# Side-chain chemistry of a minibinder for a Bacillus regulator

A surface that mixes exposed hydrocarbon with charge poses a double problem: a binder must cover the nonpolar side chains without stranding polar groups away from water. The site considered here, on a helix-turn-helix transcriptional regulator from Bacillus, is such a surface, with leucines and isoleucines set among lysines and glutamates.

Target sequence: MTTLNVLEIGIRIRKMREQKLIKRDDFAESISTSVENLKRIENGNGLPSIELLVKISEKLNTSMESILLRDDNRNAELPSNMGVLISKLSPKGKKLLVNIANEIYKYETMSNTEE

The binder has 70 residues and two main helices.

Starting sequence: SSENDSPELKKKKKELQERFEKKFKEAMVEAEEIAKDFAPEGTPEFEEQKNLLVSFLRFMKRYPEILAAQ

Co-folded model of the target and the binder:
């Protein structure tokens, strides 16, 4: 079963950027986002927007599938253009997904409560 | 504080896991209501909204386990 891993996605974006020797500030500018938002994405603290993911994949010369999914993922259940699928969701549907994403962040925060 | 999870920390982690499972179950029910709000039940538009939401929710359910493994 294919599943999205927000942290792994962020790690893949960061690794691909660093392999191309692109500074985070320069990369953020090239894809028209803030350094703070790029830090958030690379550290696994949220999914990029659909528009941003397209720009990221183009700048890194890779597919969105390669960013979103693990190499050993067979992609049987996830289409190659996740952004198109998200765009088909109603505003209420998108909001529901954001609410669940926020619950995931609460899990991550709790795992680091030792200080 | 101890290097191992204290009894209080173990209880808090269990409570957060239970809260997430409850929120996920509520989200699955809400997904159908959102689809009904978007389009009449039984239409292709309704089924597409419902199926997309359910598919995304199932993928996101795996996030707490994956994040905890980091």
């Amino acid at each position: 079963m294919t599943t999205l891993n927000v942290l792994e996605i962020g790690i893949r974006i960061r690794k691909m950027r660093e392999q191309k020797l692109i500074k985070r500030d320069d990369f953020a500018e090239s894809i028209s986002t803030s350094v703070e938002n790029l830090k958030r994405i690379e550290n696994g603290n949220g999914l990029p927007s659909i528009e941003l993911l397209v720009k990221i994949s183009e700048k890194l010369n890779t597919s969105m599938e390669s960013i979103l999914l693990r190499d050993d993922n067979r992609n049987a259940e996830l289409p190659s253009n996740m952004g198109v699928l998200i765009s088909k969701l109603s505003p209420k549907g998108k909001k529901l997904l954001v609410n669940i994403a926020n619950e995931i962040y609460k899990y991550e925060t709790m795992s680091n409560t030792e200080e | 504080s101890s290097e191992n999870d204290s009894p209080e920390l173990k209880k808090k982690k269990k409570e957060l896991q239970e809260r997430f499972e409850k929120k996920f179950k509520e989200a699955m029910v809400e997904a159908e209501e959102i689809a009904k709000d978007f389009a009449p039940e039984g239409t292709p538009e309704f089924e597409e909204q419902k199926n997309l939401l359910v598919s995304f929710l199932r993928f996101m359910k795996r996030y707490p386990e994956i994040l905890a493994a980091q």

All structures and effects on binding described here come from computation rather than experiment. Each trial mutates the parent sequence, the best design so far, and is compared with it. At the outset, the model cannot place the binder reliably on the target.

## 1. L16->I, A31->L, E48->V

Combining L16->I and A31->L in helix 1 with E48->V in helix 2 is predicted to impair binding. Isoleucine and valine branch near the backbone, which may cost helix stability, but neither design has a reliable pose in which to check contacts.

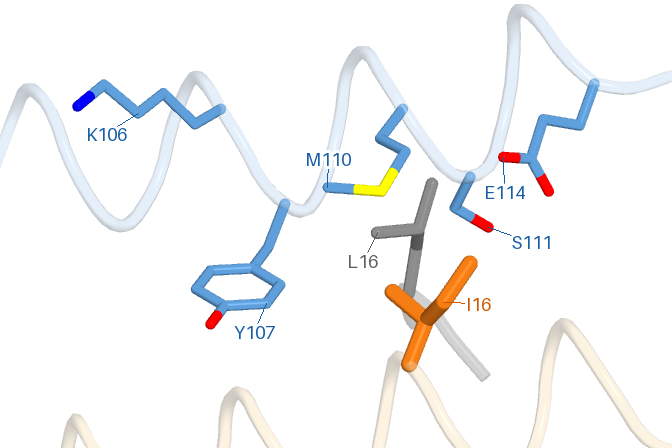
L16->I near target K106, Y107 and M110, with the old side chain gray, the new one orange and target residues blue. Dashes in these pictures mark polar contacts in a single prediction; the text follows the consensus of the predictions, so the two can differ.

## 2. R19->E, F59->V

With R19->E in helix 1 and F59->V in helix 2, predicted binding is essentially unchanged. One mutation reverses a charge and the other removes a ring, yet neither new residue touches the target consistently. Neither is kept.

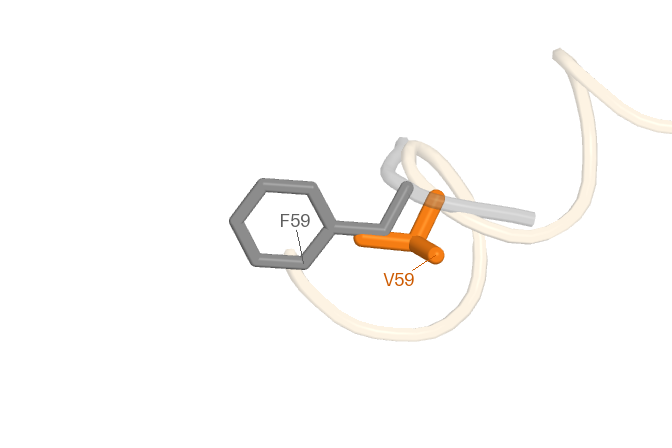
F59->V, with the old binder overlaid on the new pose and no target residue near enough to draw.

## 3. L9->F, I34->R, L52->F

The variant carrying L9->F and I34->R in helix 1 and L52->F in helix 2 scores below the parent sequence. Aliphatic side chains give way to rings and a positive charge, but the placement is too uncertain to reveal which matters.

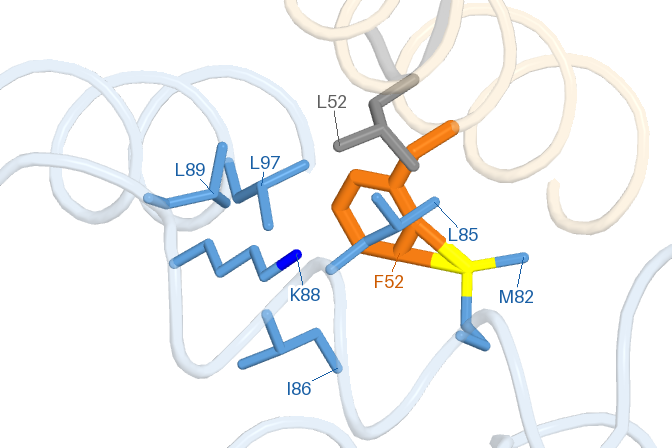
L52->F beside target L85, K88 and L89.

## 4. R19->E, T43->S, F59->V

Joining R19->E and F59->V to the loop mutation T43->S leaves predicted binding about where it was. Serine removes only a methyl group, and no dependable pose emerges. The parent sequence stays.

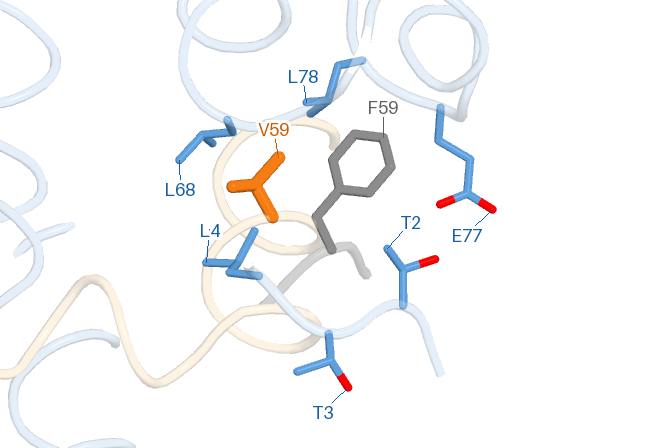
F59->V near target L68, E77 and L78.

## 5. F20->N, E30->I, M60->I

After F20->N and E30->I in helix 1 and M60->I in helix 2, the design is less likely to bind, by the model. Trading a ring for a small amide may sacrifice useful nonpolar surface, although no trustworthy contacts support this.

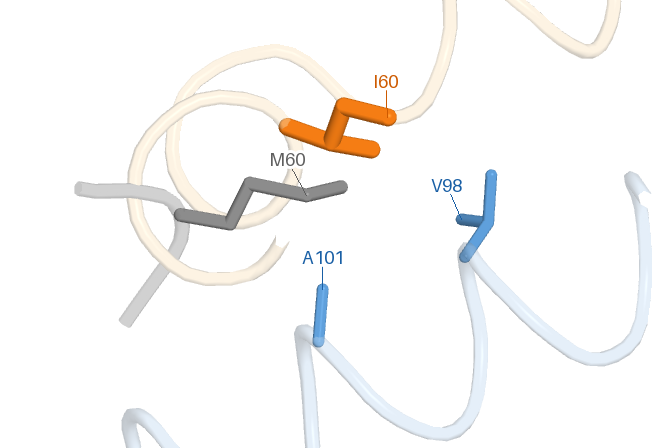
M60->I near target V98 and A101, with the old binder overlaid on the new pose.

## 6. L52->V, R62->N, L67->K

The helix 2 mutations L52->V, R62->N and L67->K score about level with the parent sequence and are not retained. Shortening a nonpolar side chain and moving a positive charge along the helix leaves the pose unresolved.

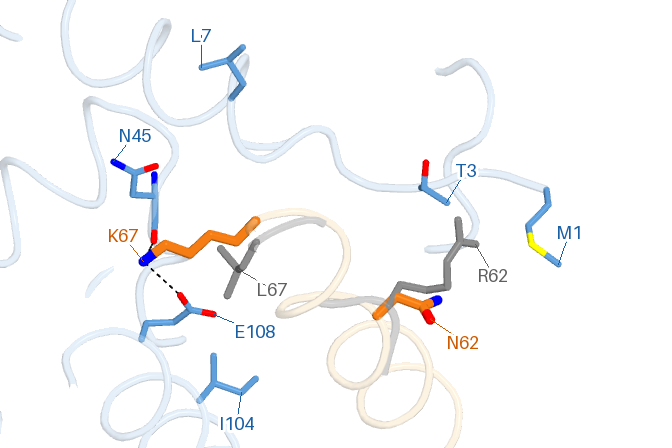
L67->K and R62->N with target T3, N45, I104 and E108.

## 7. L53->Q, M60->W, Q70->L

With L53->Q and M60->W in helix 2 and Q70->L at the terminus, predicted binding is weaker. The helix acquires a polar amide and a bulky indole; either could hinder packing, but the binder's position remains uncertain.

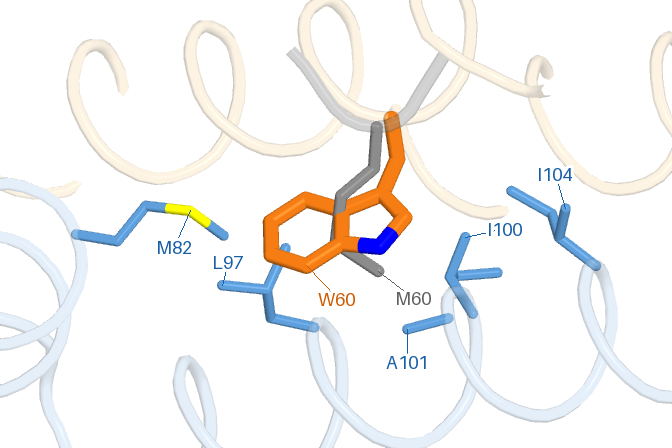
M60->W among target L97, I100, A101 and I104.

## 8. E30->D, L57->F, R62->L

E30->D in helix 1, together with L57->F and R62->L in helix 2, is predicted to impair binding. The more hydrophobic helix 2 still finds no definite placement. Aspartate's low helix propensity might contribute to the loss.

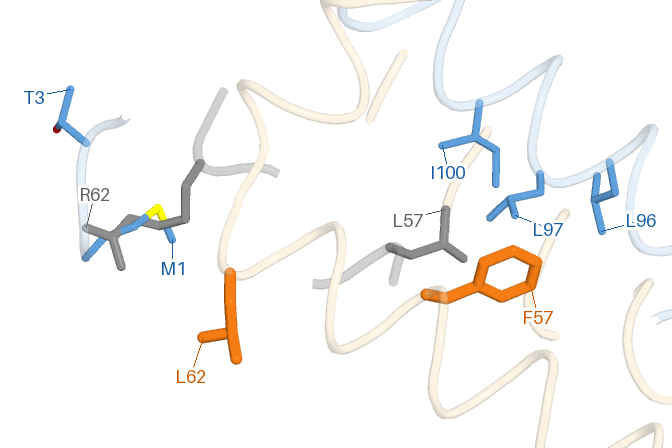
L57->F and R62->L with target T3, L96, L97 and I100.

## 9. R19->N, I34->K, R58->E

A binder with R19->N and I34->K in helix 1 and R58->E in helix 2 is predicted to bind more weakly. Each mutation alters charge, and without a credible pose, contacts cannot explain the result.

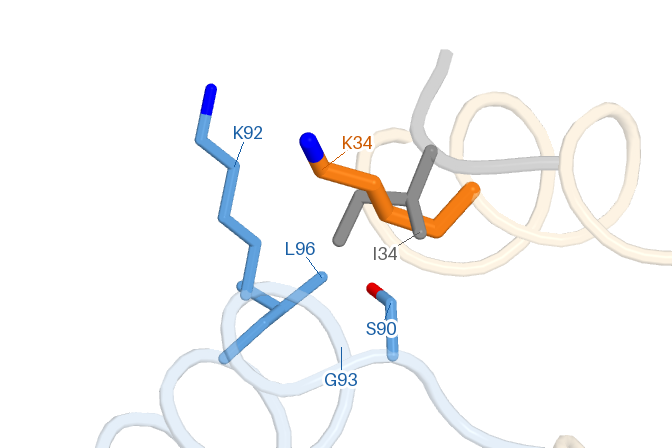
I34->K beside target K92, G93 and L96.

## 10. Q49->T, M60->I

The helix 2 pair Q49->T and M60->I scores below the parent sequence, which is still the starting design. Both substitute shorter, branched side chains for flexible ones. M60->I also features in the loss in trial 5, but it is not isolated, and the pose stays unsettled.

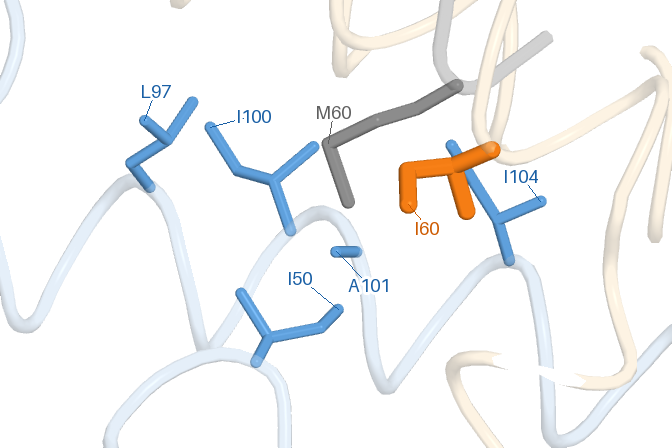
M60->I among target I50, L97, I100 and I104.

## 11. L16->F, Y63->A

L16->F in helix 1 and Y63->A in helix 2 make little difference to predicted binding and are set aside. One ring is added and another removed, but with no defined interface, this says little about either position.

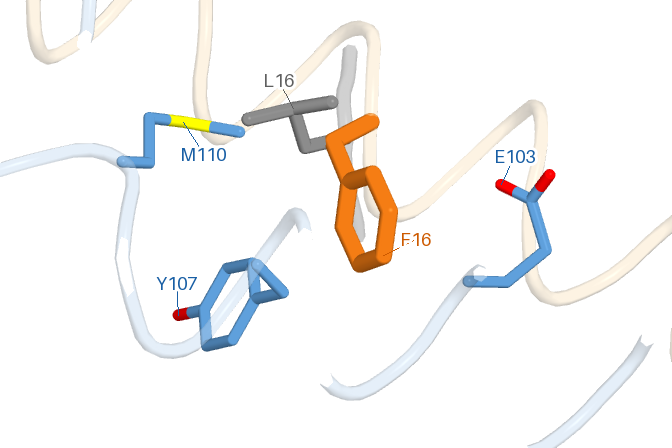
L16->F near target E103, Y107 and M110, with the old binder overlaid on the new pose.

## 12. K22->R, E45->P, P64->F

With K22->R in helix 1 and E45->P and P64->F in helix 2, the design is far more likely to bind, by the model. A defined pose appears, in which binder F64 rests against target I104 and Y107, while R22 and P45 make no persistent contact.

P64->F is the plausible driver, since it supplies an aromatic surface and removes a proline that may distort the helix. The other mutations could nevertheless act through the binder's shape. All three enter the parent sequence.

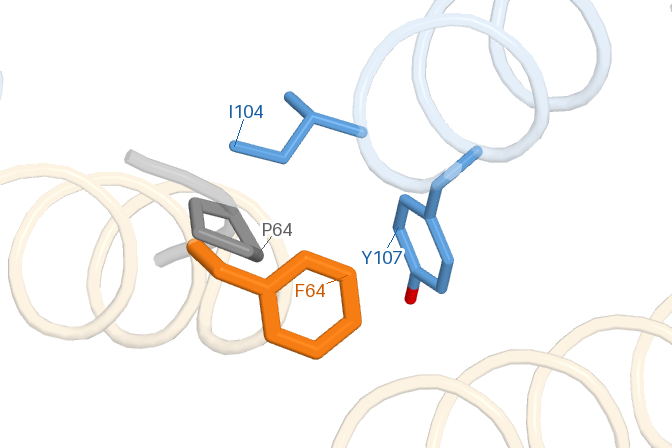
P64->F beside target I104 and Y107, with the old binder overlaid on the new pose.

## 13. Q17->E, F59->V, E65->D

Q17->E in helix 1, with F59->V and E65->D in helix 2, is predicted to improve binding. Binder E17 keeps the glutamine's packing against target Y107 and adds a hydrogen bond to it, a role that suits a carboxylate. Binder V59 retains target M64, E65 and L78 but gives up the ring's contacts with I50, L53 and L68.

Binder Y63 also gains packing against target E108, while binder position 65 stays out of steady contact. The smaller valine may let helix 2 settle differently, though the gain cannot be assigned to one mutation. All are carried forward.

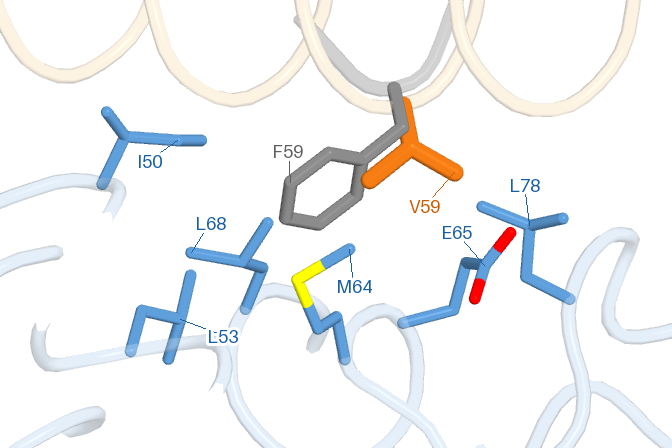
F59->V with target I50, L53, M64, E65, L68 and L78.

## 14. L9->M, R58->E

Following L9->M in helix 1 and R58->E in helix 2, predicted binding is weaker. Methionine touches target M110 as leucine does, but E58 loses the arginine's contact with target E77. Placing an acid near that glutamate is the likelier liability, and new packing between binder D37 and target K92 apparently does not compensate.

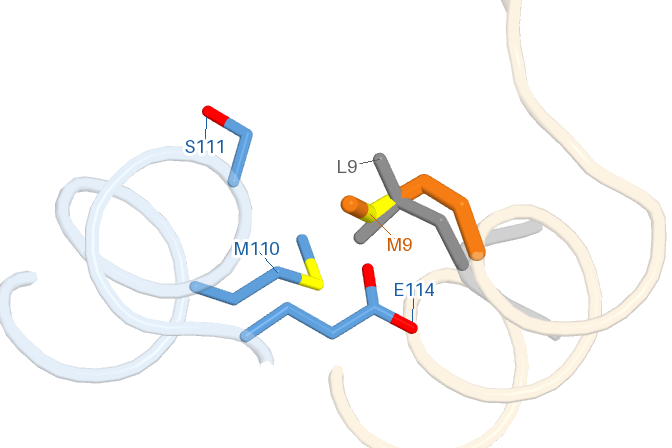
L9->M near target M110, S111 and E114.

## 15. R19->E, R62->A

The design with R19->E in helix 1 and R62->A in helix 2 is predicted to bind more tightly and becomes the parent sequence. The contacts explain this poorly. Binder R19 and R62 surrender salt bridges to target E103 and E77, respectively, and E19 sits close to the like charge of E103. Binder Y63 loses its packing against target E108, though A62 still touches target L69.

Compensation may come from binder Q70, which now meets target L47, and from binder K23, which forms a salt bridge with E103 despite approaching target K106.

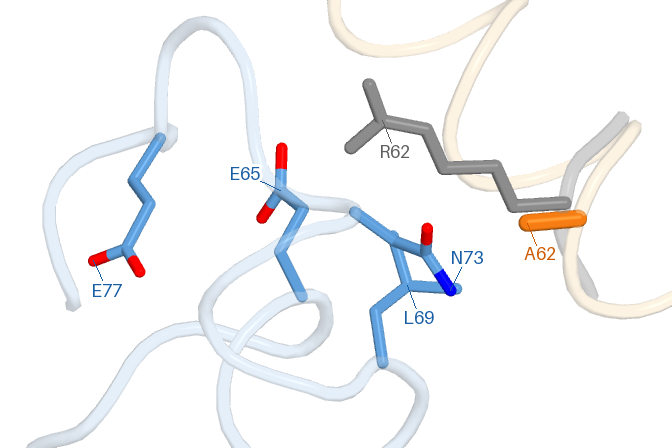
R62->A with target E65, L69, N73 and E77.

## 16. I34->H, F64->V

Pairing I34->H in helix 1 with F64->V in helix 2 gives a design that scores below the parent sequence. Binder H34 keeps target K92 and L96 but loses G93, and binder E30 and L53 part from target L96 and L97, respectively. Binder V64 touches target I104 as well as Y107, and helix 2 gains contacts with target E77 and I100. The losses cluster around target G93, suggesting that polar histidine fits there less well than isoleucine, although removing the F64 ring may also matter.

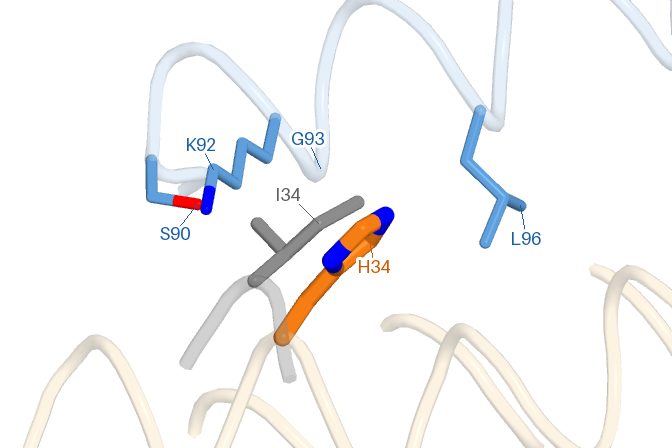
I34->H beside target S90, K92, G93 and L96.

## 17. D37->E, Y63->E, A69->S

With D37->E in helix 1 and Y63->E and A69->S in helix 2, predicted binding is far weaker. Binder E37 preserves the salt bridge to target K92, and S69 loses only a glancing contact with target T3.

The tyrosine at binder position 63, however, nestles against target L47, S49, I50, L53, L68 and I104, and hydrogen-bonds to E108 and the backbone of P48 and I50. Glutamate keeps none of this, and binder V59 and I66 also lose contacts. Y63->E is thus the probable cause, as a carboxylate is costly to bury in a largely nonpolar pocket beside another acid.

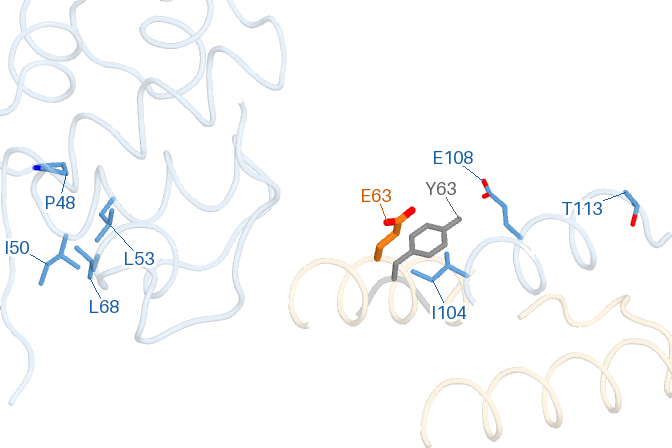
Y63->E with target P48, I50, L53, L68, I104 and E108.

## What the target asks of a binder

The best design is that of trial 15, which scores far above the start. It carries Q17->E, R19->E, K22->R, E45->P, F59->V, R62->A, P64->F and E65->D.

Final sequence: SSENDSPELKKKKKELEEEFERKFKEAMVEAEEIAKDFAPEGTPPFEEQKNLLVSFLRVMKAYFDILAAQ

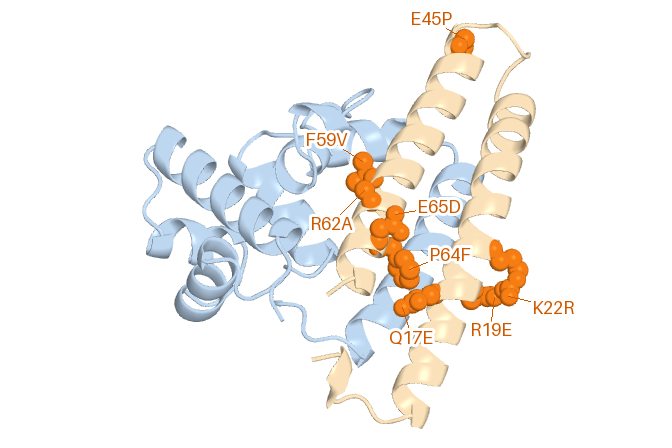
The final complex, with the target pale blue, the binder pale orange and side chains that differ from the start as orange spheres.

The predictions favor a nonpolar face on binder helix 2. There, L52, L53, F56, L57 and M60 cover a patch including target L85, L89, L97 and I100, while Y63 offers both a ring and a hydroxyl to the pocket around target I50. Nearby, the preferred design has phenylalanine at 64 and small nonpolar residues at 59 and 62.

On helix 1, the model favors aliphatic I34 against target G93 and L96, hydrophobic L16 and F20 along the target's last helix, and a hydrogen-bond acceptor at 17 for target Y107. Binder K23, D37 and E48 supply opposite charges to target E103, K92 and K88, respectively.

The predictions argue against an acid at binder position 63 or 58, proline at 64, and polar or charged residues at 34. Because every trial combines mutations, these preferences remain inferences, and they depend on context: F59->V and R19->E appear neutral in the starting design, yet each accompanies a predicted gain once the binder has a defined pose.